Researcher: The surface this minibinder covers on lipoate--protein ligase from Halobacteria is made of strands, adjoining loops and the start of a helix. How does the binder sit on it?

The target is: MHDSATLKVPNGKLLEVEVTYDERVTDVRVTGDFFLDPPESHAALETALEGHPTDVSRATLVEAIQGVDATLIGFDAGHLADATLEAIQ

The starting binder is: GVDMRLLKRIYNILSKSERGLSSVEAFLSVLKDLRKIMSAERAADLVVRNYAGPFKTKEAAEEIRRLLLEVLKQIQ

Predicted starting complex, target first:
Amino acid sequence: MHDSATLKVPNGKLLEVEVTYDERVTDVRVTGDFFLDPPESHAALETALEGHPTDVSRATLVEAIQGVDATLIGFDAGHLADATLEAIQ
Amino acid sequence: GVDMRLLKRIYNILSKSERGLSSVEAFLSVLKDLRKIMSAERAADLVVRNYAGPFKTKEAAEEIRRLLLEVLKQIQ
């Protein structure tokens, strides 16, 4: 399965998540109106969302995102978790 | 206030990135978020590093950094 979701973040910003999954999330791509510090953390952020079962909880995703050693500018862990869950139909 | 013509010029250059900025207004919003936590100089460096994919040379990246710095100084 390959699906996506776009979430509206406050003040007109968009956050888009594309997922590839079967019983588990195998590939995640995150795009949108944001910066990451450091920018190299982008791949680690996407990897943190991979490998979960498709029935993963919001709390588990938030914990995984918060475990990435990065500052998120333009969205927070809750926004990304919500967008990821929406993309996993 | 922010020089919107300069901002739009920067936006057009950066929106060639695969990560894509959705609008000039969204770009300004995320720049304001960034300025809440770092200096204009550091912010300009970070933006170039986040969106450096289309730049072929150090000179091209430095020119965009200078334009970004000008806009970022206009944000508190």
């Amino acid at each position: 399965m390959h699906d996506s979701a776009t979430l509206k973040v406050p003040n007109g910003k968009l956050l888009e998540v594309e997922v590839t999954y079967d019983e588990r999330v195998t590939d995640v791509r995150v795009t949108g109106d944001f910066f990451l510090d450091p920018p190299e953390s982008h791949a680690a952020l996407e990897t943190a969302l991979e490998g979960h079962p498709t029935d993963v909880s919001r709390a588990t995703l938030v914990e995984a995102i918060q475990g990435v050693d990065a500052t998120l500018i333009g969205f927070d862990a809750g926004h990304l978790a919500d967008a990821t869950l929406e993309a996993i139909q | 206030g922010v020089d919107m013509r300069l901002l739009k010029r920067i936006y057009n250059i950066l929106s060639k990135s695969e990560r894509g900025l959705s609008s000039v207004e969204a770009f300004l919003s995320v720049l304001k978020d960034l300025r809440k936590i770092m200096s204009a100089e550091r912010a300009a460096d970070l933006v170039v590093r986040n969106y450096a994919g289309p730049f072929k040379t150090k000179e091209a990246a430095e020119e965009i950094r200078r334009l970004l710095l000008e806009v970022l100084k206009q944000i508190q």

Modeller: All structures and binding effects here are computed rather than measured. The binder's second and third helices gather around target Phe35, with Ile73 beside it. Binder Asp33, Arg42 and Arg49 form salt bridges with target Lys13, Asp37 and Glu40, respectively, and a binder loop hydrogen-bonds to target Asp33 and Phe34.

Researcher: What happens with L21I, L31F and L46E together?

Modeller: The calculation strongly disfavors this variant. Originally, binder Leu21 grazes target Asp33, Leu31 rests on target Phe35, and Leu46 lies against target Asp37 and Pro39. After the swaps no reliable binding arrangement emerges, so there are no new contacts to assign blame from.

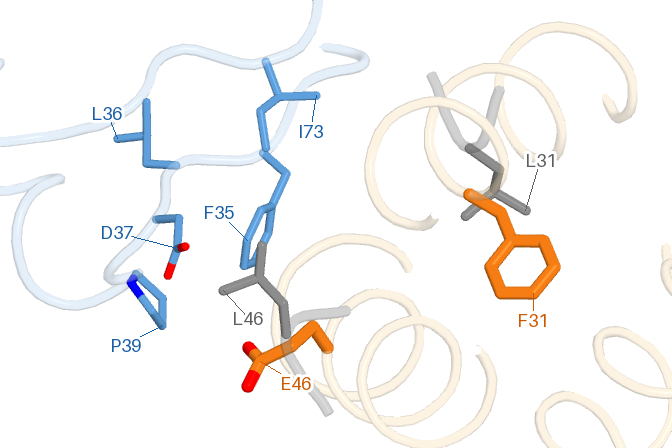
L46E and L31F near target Phe35, Asp37 and Pro39, with old side chains gray, new ones orange and target residues blue. Here and below, any dashes link polar atoms that lie close in one sampled model; only those that persist from model to model count as bonds in the text.

Researcher: And S22Y, S23T and A26T?

Modeller: That variant is far inferior by the score. Binder Tyr22 keeps its backbone hydrogen bond to target Asp33 but lacks the serine's additional one. Thr23 gives up a faint contact with that aspartate, while Thr26 adds a hydrogen bond to it. Larger side chains may crowd this spot, though no single swap is isolated.

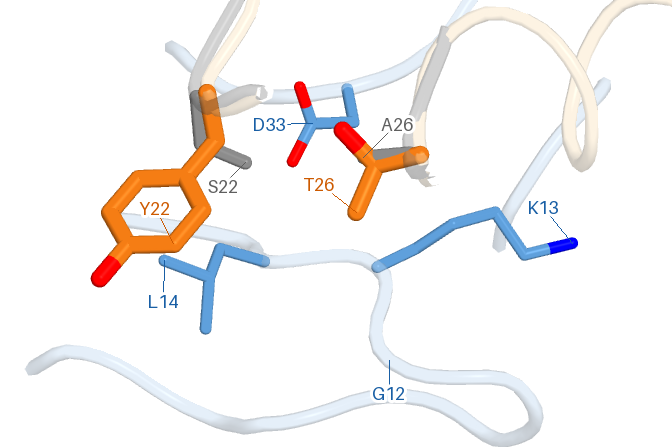
S22Y and A26T beside target Lys13, Leu14 and Asp33.

Researcher: What about L46E alone?

Modeller: It is heavily disfavored by the calculation. The binder's leucine lies across target Asp37 and Pro39; glutamate loses the proline and brings a negative charge close to the aspartate. Repulsion and lost nonpolar contact are the likely costs.

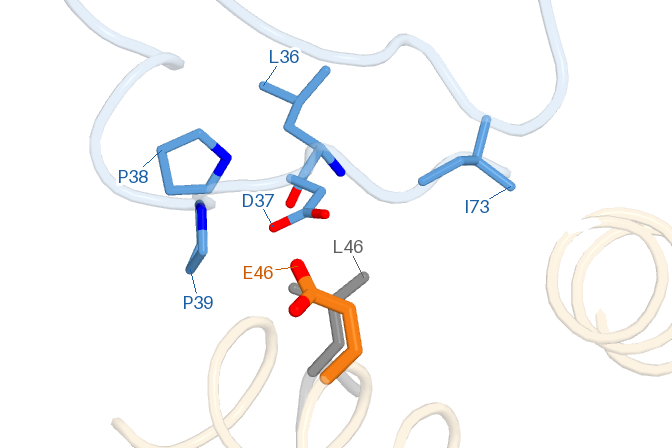
L46E beside target Asp37 and Pro39.

Researcher: How does S15K, in the binder's first helix, fare?

Modeller: It is superior by the score and becomes the running best. Neither serine nor lysine makes lasting contact with the target. Elsewhere, binder Arg19 gains a backbone hydrogen bond with target Gly32, and binder Val30 now also touches target Lys13 and Asp33. The effect seems indirect, perhaps a small shift in how the binder sits.

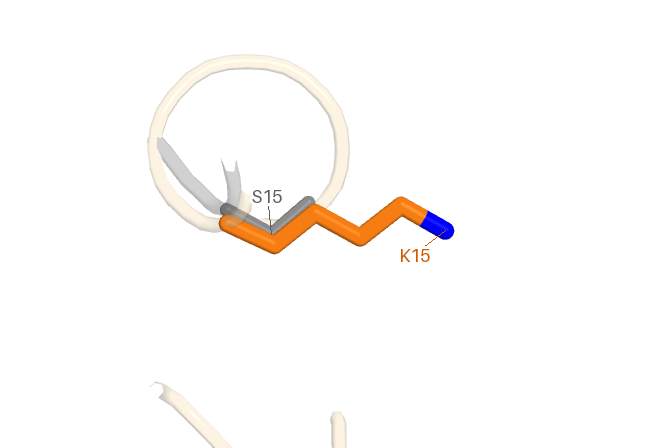
S15K, with no target residue near enough to draw.

Researcher: With Lys15 carried forward, what does V30M do?

Modeller: The calculation disfavors it by a wide margin. Binder Val30, in the second helix, nestles among target Lys13, Asp33, Phe34, Phe35 and Ile73. Methionine loses Ile73, and neighboring binder Ser29 loses its hydrogen bond to the backbone of target Asn11. The longer side chain probably fits poorly where compact valine sits snugly.

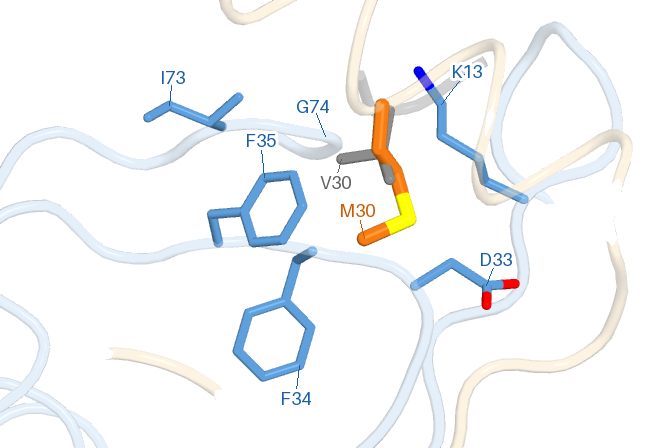
V30M among target Lys13, Asp33, Phe34, Phe35 and Ile73.

Researcher: Suppose we combine G20L, L34I and L46D.

Modeller: By the score, that is much inferior to the running best. Binder Leu20 adds contact with target Thr31, and Ile34 keeps the leucine's partners, but Asp46 trades packing for a like charge near target Asp37. Hydrogen bonds to target Gly32 and Asn11 also disappear. The charge clash echoes L46E, although the other swaps may contribute.

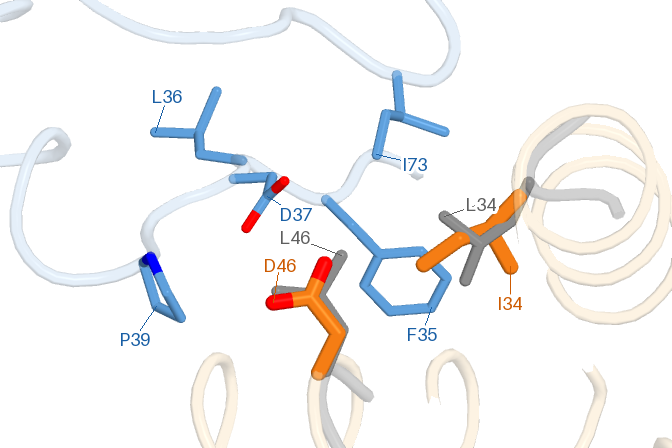
L46D and L34I near target Phe35, Asp37 and Ile73.

Researcher: And R5K?

Modeller: The score is essentially unchanged, so the running best stays. Binder position 5, in the first helix, has no persistent target contact with either residue, and the swap preserves its positive charge.

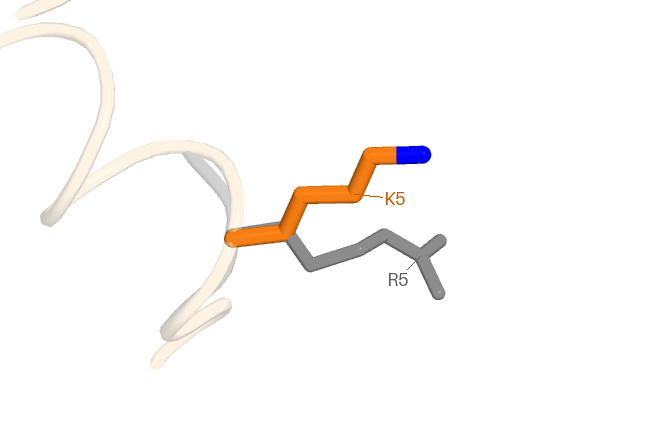
R5K, with no target residue within drawing range.

Researcher: What does the calculation make of L46W?

Modeller: It strongly disfavors the swap. Binder Trp46 reaches target Phe35 and Leu36 and hydrogen-bonds to Asp37, but leaves Pro39. Meanwhile binder Phe27 comes off target Phe35, Ser22 comes off target Leu14, and the bond to target Gly32 goes. The large ring seems to win local contacts by unseating others.

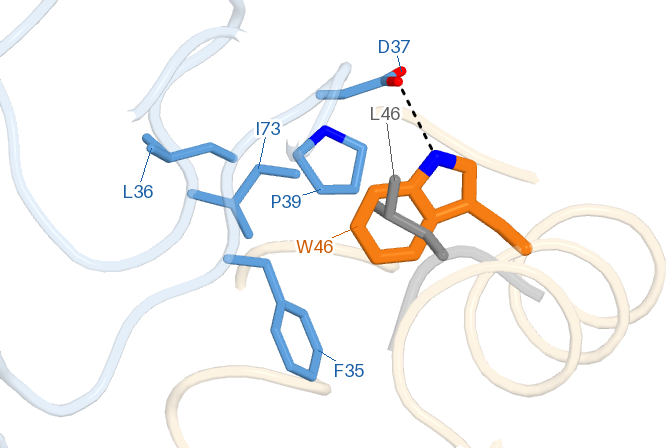
L46W near target Phe35, Leu36, Asp37 and Pro39.

Researcher: How about L34F, in the binder's second helix?

Modeller: This variant is far inferior by the score. Like leucine, the new ring touches target Phe35 and Ile73. However, binder Leu31 loses target Phe35, binder Ile37 loses target Ile73, and the bond to target Gly32 breaks. The extra bulk probably props the helix away from the surface.

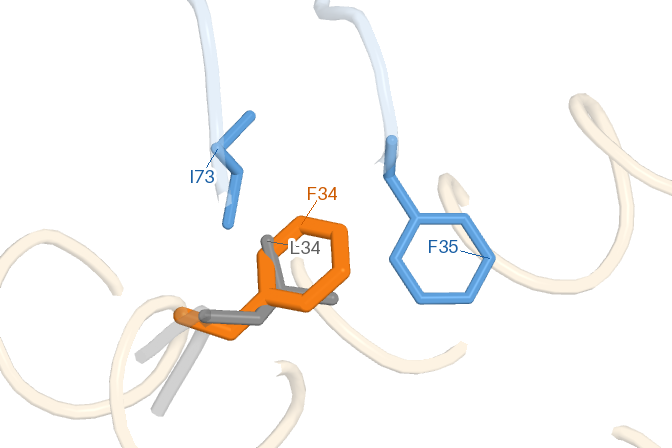
L34F against target Phe35 and Ile73.

Researcher: What if A26Q, L34F and N50V come together?

Modeller: They are sharply disfavored by the calculation. In the running best, binder Ala26 touches target Asp33, Leu34 covers target Phe35 and Ile73, and Asn50 hydrogen-bonds to the backbone of target Leu36. The variant has no dependable modelled placement. L34F is costly by itself, so the other swaps cannot be judged.

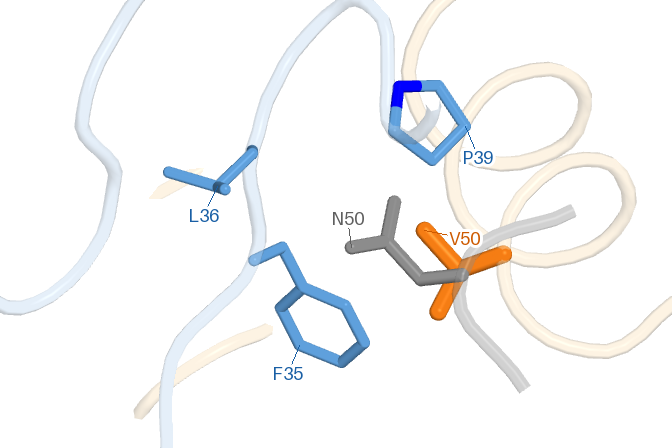
N50V near target Phe35, Leu36 and Pro39.

Researcher: And L34A?

Modeller: It is about level by the score, and the running best keeps leucine. Binder Ala34 still touches target Phe35 but no longer reaches Ile73, while binder Tyr51 gains a hydrogen bond to the backbone of target Phe34. This position apparently tolerates shrinking much better than growing.

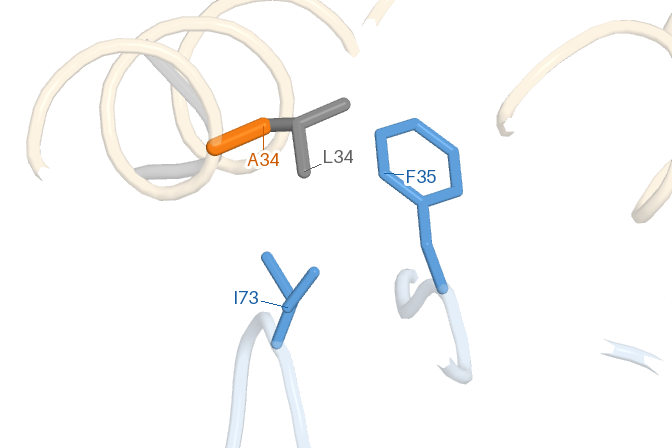
L34A beside target Phe35 and Ile73.

Researcher: Where do R19T, A26S and N50I leave the design?

Modeller: Inferior by the score. Binder Thr19 only brushes target Gly32, giving up arginine's hydrogen bonds and its packing against target Phe34 and His42. Ser26 adds a hydrogen bond to target Asp33. Ile50 still touches target Phe35 and Pro39, but its nonpolar side chain cannot bond to the Leu36 backbone. The lost hydrogen bonds plausibly outweigh the new one.

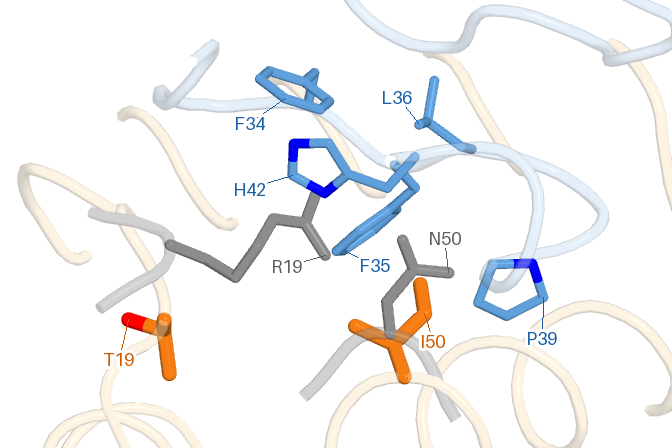
N50I and R19T near target Phe34, Phe35, Leu36, Pro39 and His42.

Researcher: What about R19F, L34F and R49E?

Modeller: The calculation weighs heavily against this variant. Binder Phe19 replaces arginine's hydrogen bonds with contact on target Phe35. Glu49 still touches target Pro39 but forfeits the salt bridge to Glu40. With phenylalanine at binder position 34, neighboring residues again lose their hold on target Phe35 and Ile73, so that swap could explain much of the drop.

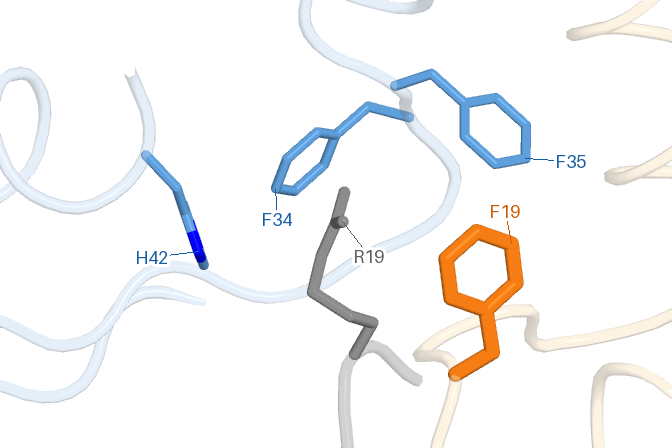
R19F near target Phe34, Phe35 and His42.

Researcher: How does L31I compare?

Modeller: It is disfavored by the calculation. Both residues touch target Phe35, but binder Ile37 loses contact with target Ile73. Isoleucine branches closer to the backbone, which may nudge the second helix, though the contacts offer little further explanation.

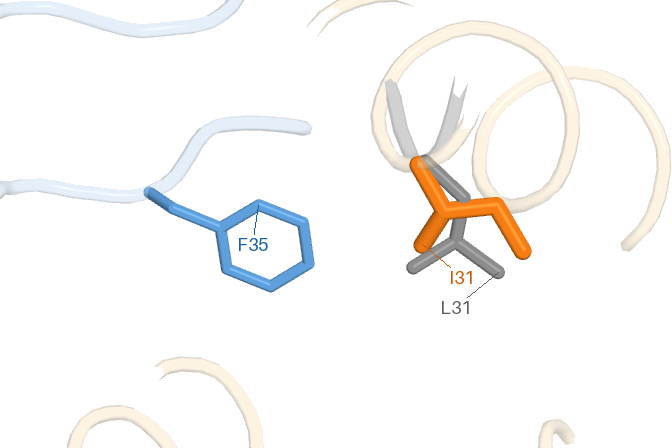
L31I next to target Phe35.

Researcher: And R19N with P54V and I64M?

Modeller: The calculation favors this variant, making it the running best. Binder Asn19 keeps the backbone hydrogen bond with target Gly32 while shedding arginine's contacts with target Phe34 and His42. Binder positions 54 and 64 have no regular target contact before or after, and some packing elsewhere is lost, including binder Leu46 on target Pro39. The contacts do not explain the gain. Removing proline from the third helix might steady the fold, but none of the swaps is tested alone.

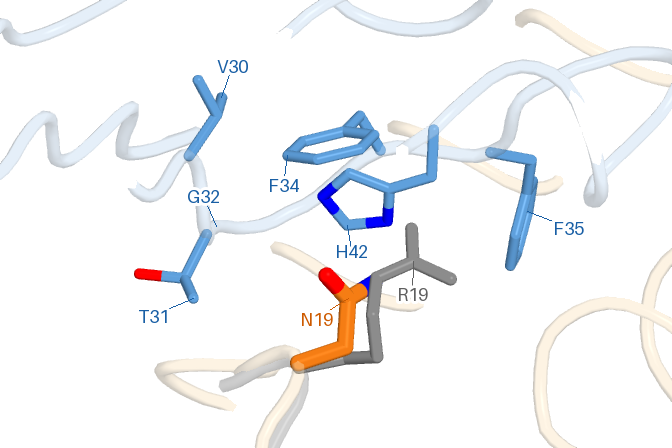
R19N near target Gly32, Phe34 and His42.

Researcher: On that background, what do E18K, L21V and S29L do?

Modeller: The result is much inferior by the score. Binder Lys18 hardly meets the target, like the glutamate before it, and Val21 settles against target Asp33. Leu29 still touches target Lys13 but lacks the hydroxyl with which serine bonds to Lys13 and the Asn11 backbone. Binder Asn19 also loses its bond to target Gly32. Those polar losses are a plausible cause, though the swaps cannot be separated.

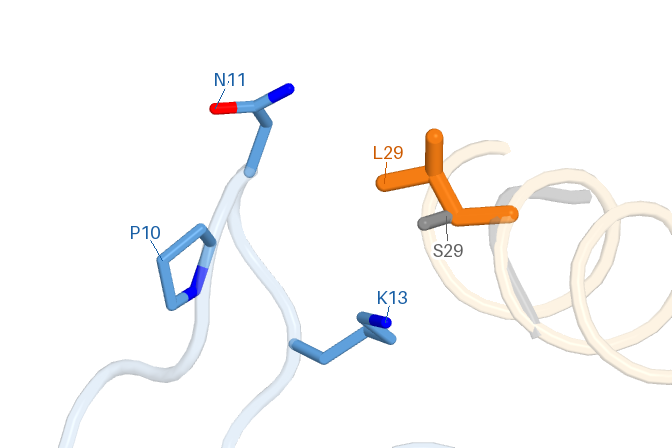
S29L beside target Pro10, Asn11 and Lys13.

Researcher: Which design is best overall?

Modeller: The one carrying S15K, R19N, P54V and I64M. It is far superior to the start by the score, and its interface is predicted with confidence.

Its sequence is: GVDMRLLKRIYNILKKSENGLSSVEAFLSVLKDLRKIMSAERAADLVVRNYAGVFKTKEAAEEMRRLLLEVLKQIQ

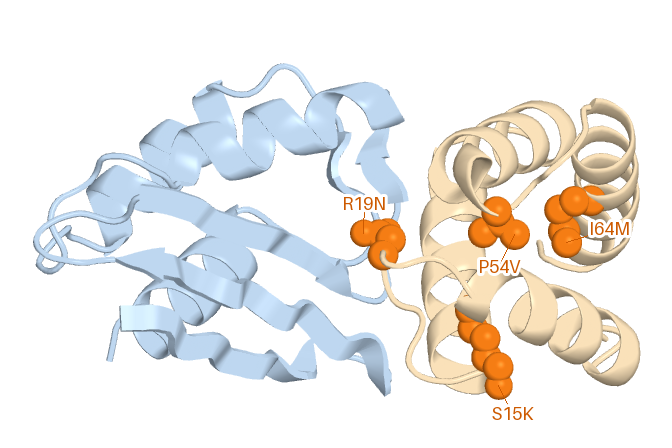
The whole final complex, with the target pale blue, the binder pale orange and side chains that differ from the start as orange spheres.

Researcher: So what does this target want from a binder?

Modeller: The predictions favor a close-fitting nonpolar cluster around target Phe35, built from binder Phe27, Val30, Leu31, Leu34, Val47 and Tyr51. They prefer valine to methionine at 30 and leucine to isoleucine at 31, and accept leucine or alanine at 34. Beside target Asp37, they favor leucine at binder position 46.

Around that cluster, the best design uses small polar side chains for hydrogen bonds: Ser22 to target Asp33, Ser29 to target Asn11 and Lys13, and Asn50 to target Leu36. The backbone of binder Asn19 pairs with target Gly32, while binder Asp33 and Arg49 complement the charges of target Lys13 and Glu40. Support for these is less direct, since none is changed alone.

Residues outside the interface can matter too, as binder Lys15 suggests. Above all, the predictions favor avoiding acidic side chains near target Asp37 and extra bulk at binder positions 30, 34 and 46.